Substitutions in a minibinder against an Actinomycetes helix-turn-helix protein

A protein surface rich in loops and charged side chains poses a difficult chemical problem, because a binder must compensate for the water it strips from polar groups while finding enough nonpolar surface to bury. The target here, a helix-turn-helix domain-containing protein from Actinomycetes, presented such a surface to an 83-residue minibinder. All structures and binding effects described below were computed, and none is an experimental observation.

Target sequence: MAEQQRGRRAIEVGPTGETVAANIKRLRDRRGMTTRQLSGVLERAGRAIPASGITRMEKAERVVTADELTALAAALQVNPSALLLPLKDGPAELIEITGVGQVGAERAWDWMDGEMPIAEIKPGDPTGAILQFQVDARPAGRRLQLGVSDG

Starting binder sequence: SVEFTPAKRKVLKEAFESEEGYNAFRQKVREFLRNGGSTDNITINVDTSEGSEPLTLTPDELLYARELYYNPMENGNPSVLDQ

Folding the sequences together gives this model.
């Protein structure tokens, strides 16, 4: 019986997966780490990923699971948003996000931070729309609170 | 419900055309969010082509003005620059 081909199932890496791939490589290169060195950090942290797996992730040839995403963020000393979004921050700079489509980068970052919905809010009750979004997106201590000083 | 007057839209458009103007606006939004929102109006001094002008916004206007910045040309909506 010939070996069954795992590669027959094309990987299902969408735009966010491509962003994660690029960011892992960028951050690993910025840290001066080989894939073997990054693999070692992950193994010591309790979530091993072989160096070859990291290479495939960086080429967007392998999906990154949610558990792997947080482990990679910690190993590369960034937050998960820094893997999930490209380093673009202007409203005229468009990015593509899986399940969202094209959006302005500033909105995407505010959304990823749990501050603003990804969809445009309406002028009727902007504060209410933001509060309603934050009830589900942030723990109580991190939500917009009217009439309360941050002191 | 928020509806900007033509005068407010003009001032916002000019403020958002510069990095300095937008950053001043962002700082006011951050201060509002960090200090707990107030029902009082917020006044921001912005530099425009006609000099430094005060811009007074309600809390709803302050928060909604970010939508005009977020969508200059994205999502097919008219930008702040088109107003």
């Amino acid at each position: 019986m010939a070996e069954q081909q795992r590669g027959r199932r094309a990987i299902e890496v969408g735009p966010t997966g491509e962003t994660v791939a690029a960011n892992i490589k960028r951050l690993r290169d910025r840290r001066g780490m080989t894939t073997r060195q990054l693999s070692g950090v992950l193994e010591r942290a309790g979530r091993a990923i072989p160096a070859s797996g990291i290479t495939r992730m960086e080429k967007a040839e392998r999906v990154v699971t949610a558990d792997e995403l947080t482990a990679l963020a910690a190993a590369l000393q960034v937050n998960p948003s820094a893997l999930l979004l490209p380093l673009k921050d202007g409203p005229a700079e468009l990015i593509e996000i899986t399940g969202v489509g094209q959006v302005g980068a500033e909105r995407a970052w505010d959304w990823m931070d749990g501050e603003m919905p990804i969809a445009e809010i309406k002028p009727g009750d902007p504060t209410g729309a933001i509060l309603q979004f934050q009830v589900d997106a942030r723990p109580a201590g991190r939500r917009l609170q009217l009439g309360v000083s941050d002191g | 419900s928020v509806e900007f007057t033509p005068a407010k839209r003009k001032v916002l458009k000019e403020a958002f055309e510069s990095e300095e103007g937008y950053n001043a606006f962002r700082q006011k939004v951050r201060e509002f969010l960090r200090n707990g929102g107030s029902t009082d109006n917020i006044t921001i001094n912005v530099d425009t082509s006609e000099g430094s002008e005060p811009l007074t916004l309600t809390p709803d206007e302050l928060l909604y003005a970010r939508e005009l910045y977020y969508n200059p040309m994205e999502n097919g909506n008219p930008s702040v620059l088109d107003q």

Each round made one substitution in the parent, meaning the best design up to that point, and was judged against it.

In round 1, L63Y in binder helix 3 ranked worse than the starting design. Neither version could be placed reliably on the target, so no contacts explained the difference, and Leu63 was retained.

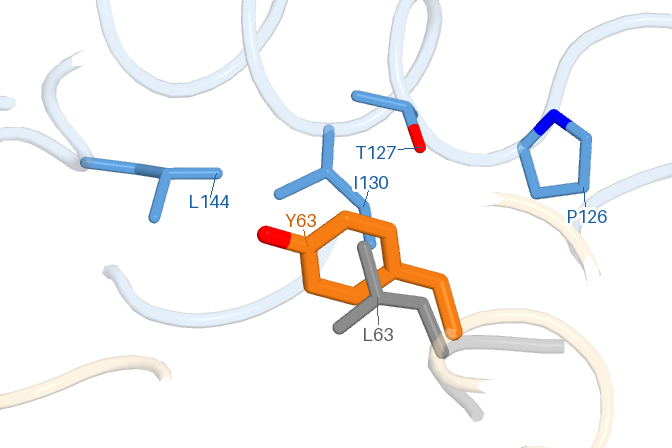
L63Y near target Pro126, Thr127, Ile130 and Leu144, with the old side chain in gray, the new one in orange and target residues in blue. Dashes in these pictures mark polar contacts in a single prediction; the description keeps to bonds found in a majority of the models.

P72V, also in helix 3, produced a large predicted gain in round 2 and became the parent. The complex now had a defined pose, although Val72 itself made no persistent target contact. Proline lacks the amide hydrogen needed for helical hydrogen bonding, so its removal may have helped the helix present neighboring side chains.

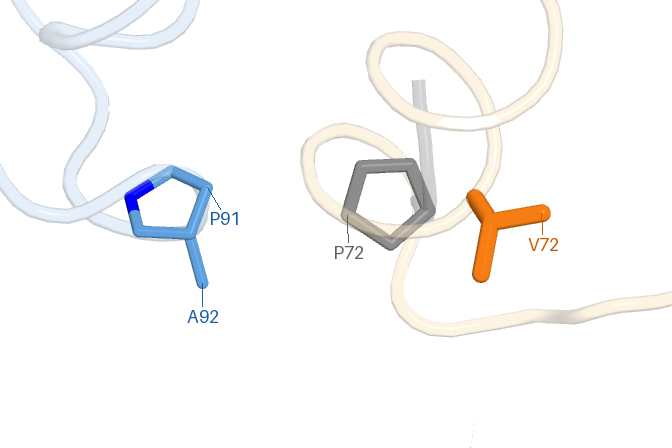
P72V with target Pro91 and Ala92.

In round 3, D60N was predicted to be neutral and was not kept. Like aspartate, asparagine lay against target Pro126 and hydrogen bonded to the side chain and backbone of target Thr127. It also removed a negative charge near target Asp125, with no evident net benefit.

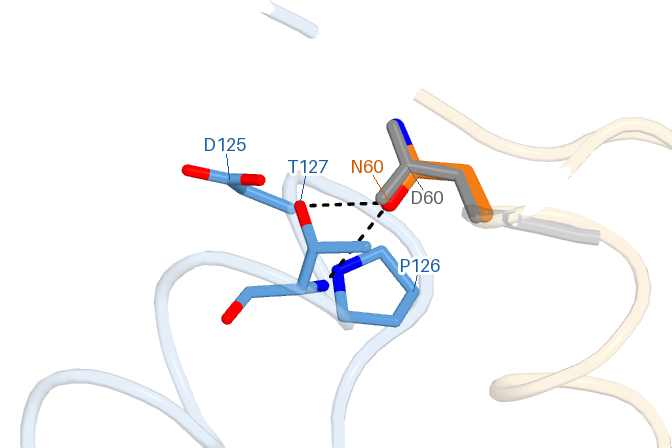
D60N beside target Asp125, Pro126 and Thr127.

The loop substitution T39K left the ranking about level in round 4, and the parent stood. Threonine had only grazed target Gly147 and lysine found no stable partner, suggesting a peripheral position.

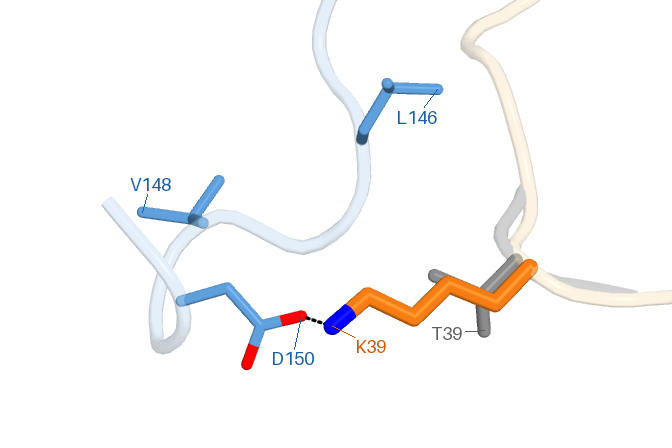
T39K with target Leu146, Val148 and Asp150.

Round 5 introduced N71Q, which was predicted to be beneficial and was carried forward. On helix 3, Asn71 had merely brushed target Arg107, whereas Gln71 hydrogen bonded to target Glu120. The extra methylene probably brought the amide within reach of that residue.

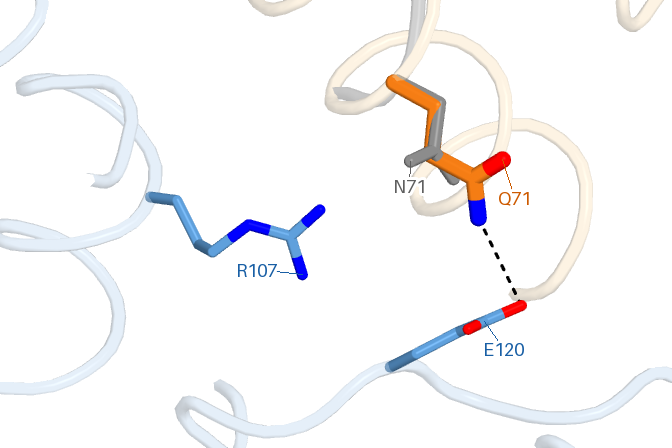
N71Q near target Arg107 and Glu120.

In round 6, E67I was predicted to be deleterious. Binder Glu67 had formed a salt bridge with target Arg107 and a hydrogen bond to the backbone of target Ile121. Isoleucine packed against target Met116 and Ile121 but could supply neither polar interaction, and the bond from binder Gln71 to target Glu120 also disappeared.

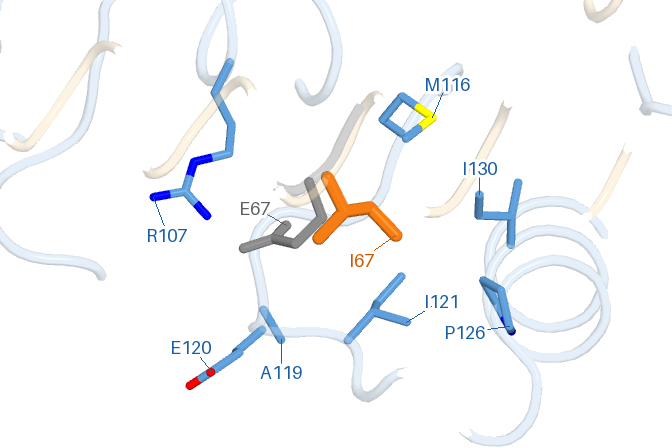
E67I among target Arg107, Met116, Glu120 and Ile121.

E67L, in round 7, also ranked worse, leaving Glu67 in place. Leucine contacted target Ile121 and Pro126 but again gave up the salt bridge and backbone hydrogen bond. These interactions appeared to be worth more than added hydrophobicity, even with the like charge of target Glu120 close to the glutamate.

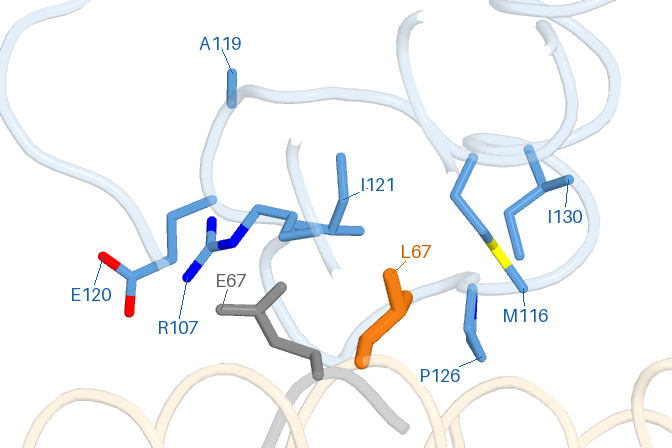
E67L among target Arg107, Glu120, Ile121 and Pro126.

Round 8 tested Y70E, a large predicted loss. Binder Tyr70 had rested on target Glu106 and Arg107 and hydrogen bonded to target Asp110. Glutamate gained a salt bridge to Arg107 but lost the contacts with the acidic residues. Removing the ring and placing a negative charge near those carboxylates probably outweighed the new ion pair.

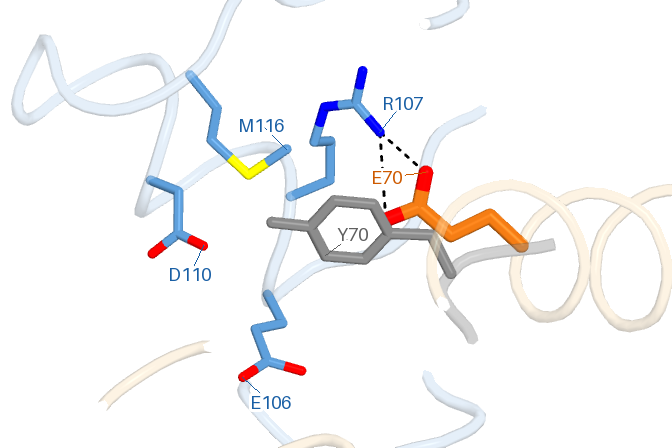
Y70E with target Glu106, Arg107, Asp110 and Met116.

With Y64M in round 9, the design was predicted to bind more weakly. Binder Tyr64 had covered Lys122, Pro123 and Pro126 in a target loop, while methionine reached only the prolines. A broad, flat ring seemed to suit this surface better than a flexible chain.

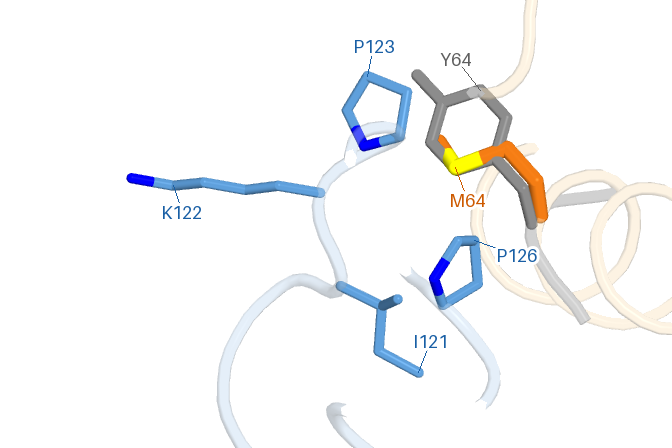
Y64M beside target Lys122, Pro123 and Pro126.

In round 10, Y22L in helix 2 was predicted to be tolerated, without displacing the parent. Neither side chain engaged the target consistently in this comparison. Contacts elsewhere were exchanged, with binder Leu33 replacing Phe32 against target Leu144.

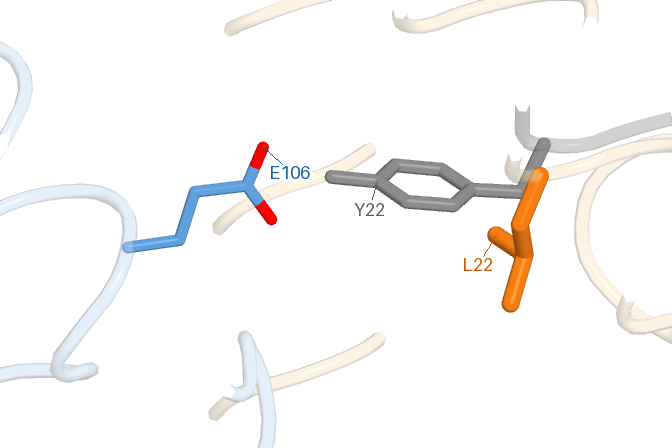
Y22L with target Glu106.

R34K ranked about the same as the parent in round 11 and was not adopted. Arginine's marginal contact with target Glu115 vanished, as did the salt bridge from binder Arg30 to that residue, suggesting that neither contributed much.

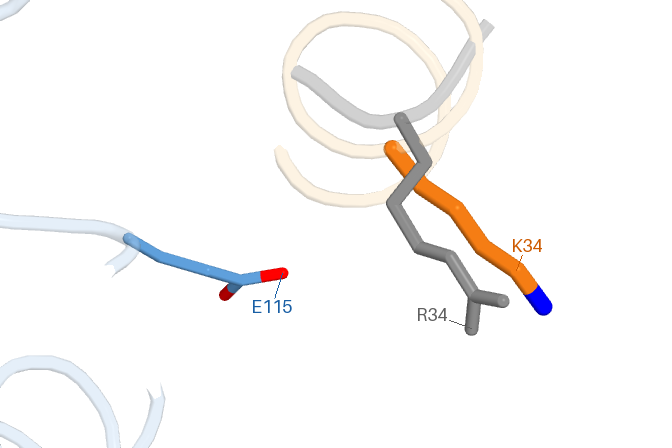
R34K with target Glu115.

Round 12 examined D60Q, which was predicted to be neutral. Glutamine preserved the hydrogen bonds to target Thr127 and added bonding to target Asp125, while binder Arg30 lost its salt bridge. Aspartate, asparagine and glutamine all satisfied Thr127, which may explain their similar ranking. Asp60 stayed.

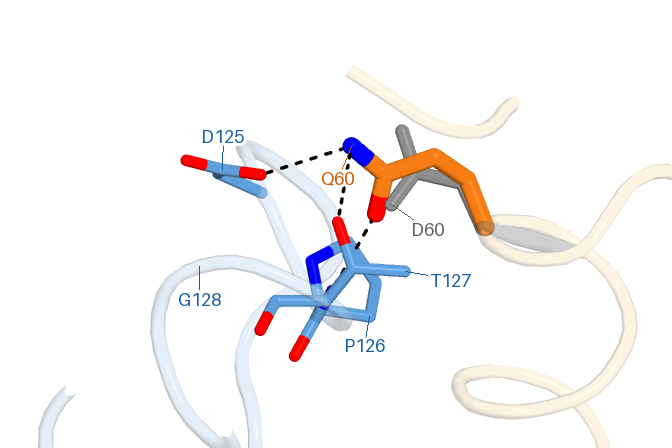
D60Q beside target Asp125, Pro126, Thr127 and Gly128.

In round 13, Q71Y was predicted to be damaging. Tyrosine lost the hydrogen bond to target Glu120 and only skimmed target Arg107, much as the original asparagine had. The larger side chain apparently offered no useful packing in return.

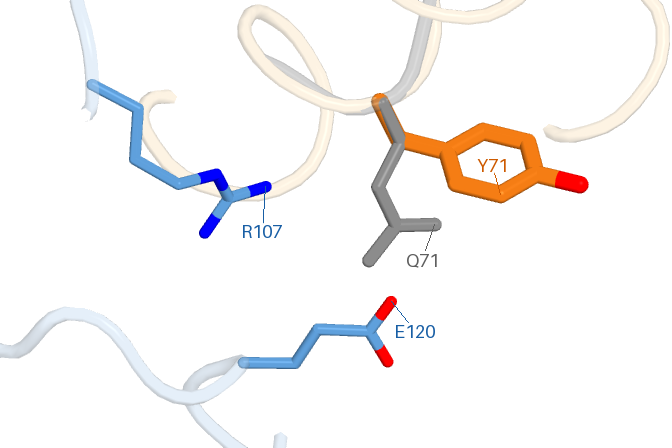
Q71Y near target Arg107 and Glu120.

T56S, in binder strand 2, made no appreciable difference to the ranking in round 14 and was set aside. Neither residue held a lasting target contact, so the missing methyl group probably mattered little to the interface.

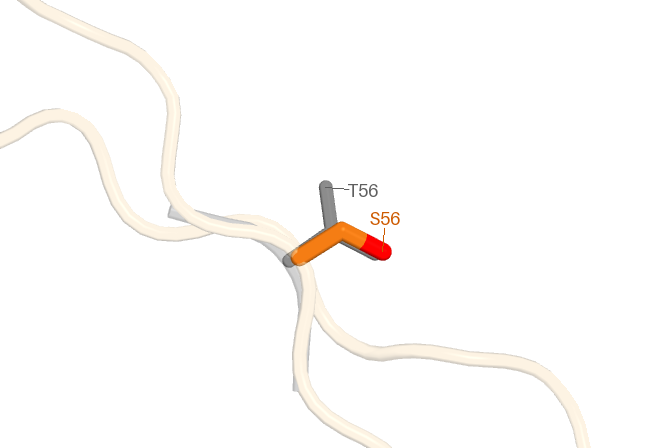
T56S, with no target residue close enough to be drawn.

In round 15, the loop substitution G36F was predicted to be neutral. Glycine had lightly touched target Leu144 and Gln145, whereas phenylalanine packed against target Thr127, Ile130, Leu131 and Leu146 and made main-chain hydrogen bonds with Gln145 and Gly147. Binder Ser1, Phe32 and Gly37 lost contacts, however, which may have cancelled the benefit. Gly36 was retained.

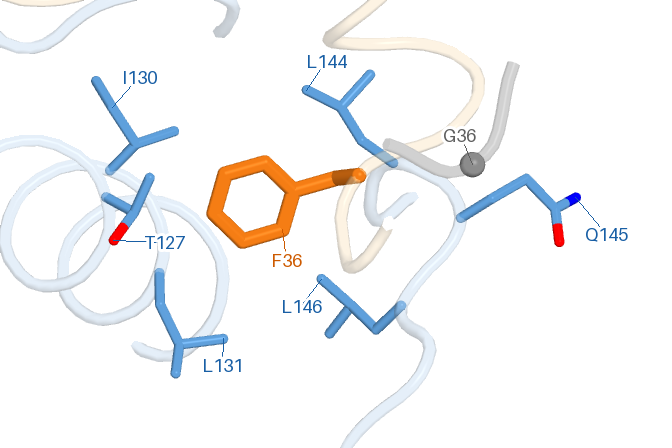
G36F near target Thr127, Ile130, Leu131 and Leu146, with the old binder superimposed on the new pose.

Y64H ranked far worse in round 16. Histidine kept contact with target Pro123 but not Lys122 or Pro126, and binder Ser1 and Val2 lost interactions with the same loop. Across tyrosine, methionine and histidine, the ranking fell as coverage of this loop shrank, suggesting that a small, polar ring could not replace a large one.

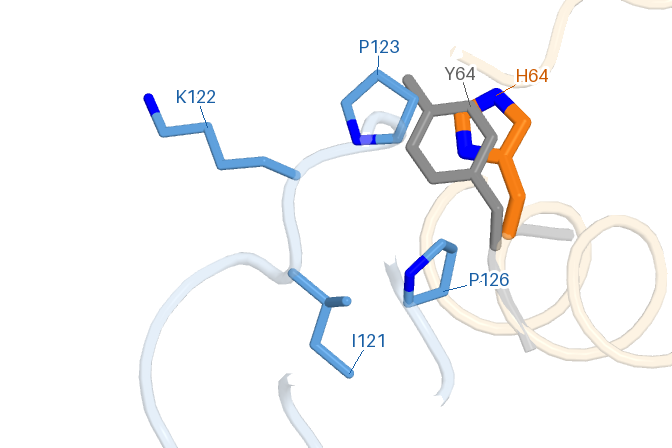
Y64H beside target Lys122, Pro123 and Pro126.

Round 17 introduced Q71H and gave a predicted loss. Histidine made only glancing contact with target Arg107 and no hydrogen bond to target Glu120. Of the residues tried here, glutamine alone appeared to have the reach and flexibility for that bond.

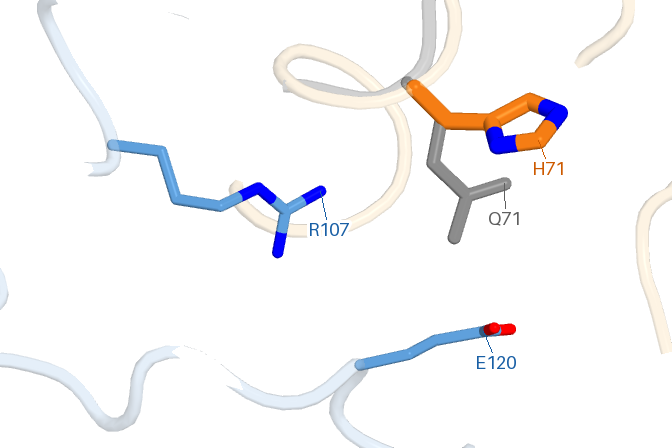
Q71H near target Arg107 and Glu120.

In round 18, R66K was predicted to be advantageous and entered the parent. Like arginine, lysine formed salt bridges from helix 3 to target Glu106 and Asp110 and lay against target Met116. The only listed difference was the loss of the salt bridge between binder Arg30 and target Glu115, so the contacts did not explain the gain.

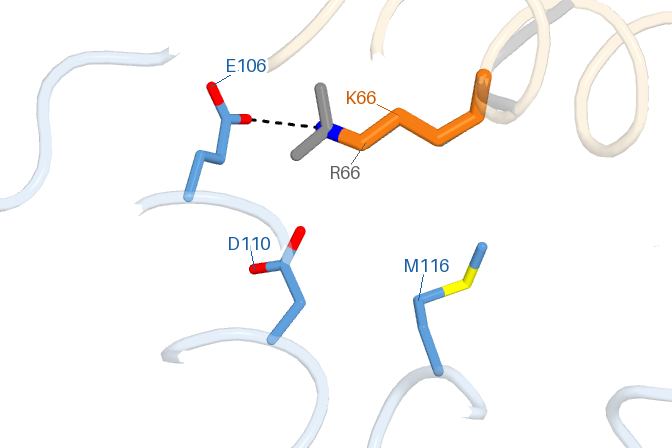
R66K with target Glu106, Asp110 and Met116.

The F32I variant of round 19 was predicted to bind more weakly and was dropped. From helix 2, Phe32 had packed against target Leu144 and Leu146, which the shorter, branched isoleucine scarcely reached. Poorer coverage of this nonpolar patch was a likely cause, although other contacts also lapsed, including the main-chain bond from binder Gly37 to target Gln145.

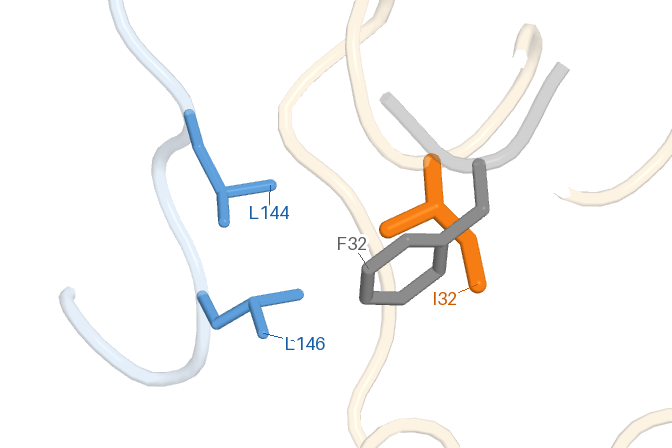
F32I beside target Leu144 and Leu146.

The best design overall was R66K/N71Q/P72V, which ranked far better than the start and had a confidently predicted interface.

Final binder sequence: SVEFTPAKRKVLKEAFESEEGYNAFRQKVREFLRNGGSTDNITINVDTSEGSEPLTLTPDELLYAKELYYQVMENGNPSVLDQ

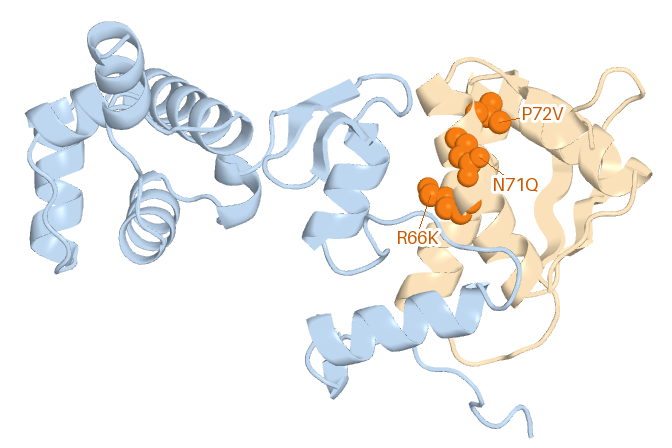
The final complex, with the target in pale blue, the binder in pale orange and the R66K/N71Q/P72V side chains as orange spheres.

Taken together, the predictions favored an interface built mainly on binder helix 3, with valine in preference to proline at position 72 and polar side chains matched to the target's mixed charges. Binder Lys66 paired with target Glu106 and Asp110, binder Glu67 with target Arg107 and the Ile121 backbone, and binder Gln71 with target Glu120. Binder position 60 accepted either an acid or an amide as a hydrogen-bonding partner for target Thr127.

The predictions also favored large aromatic side chains, with binder Tyr64 over target Lys122, Pro123 and Pro126, binder Tyr70 across target Glu106, Arg107 and Asp110, and binder Phe32 against target Leu144 and Leu146. In the binder, they disfavored replacing these rings with smaller side chains, exchanging Glu67 for an aliphatic residue, placing a ring at position 71 and, without a structural explanation, tyrosine at position 63. The substitutions tried at positions 22, 34, 36, 39 and 56 changed little. A new salt bridge or extra packing brought no predicted gain where it came at the expense of established contacts.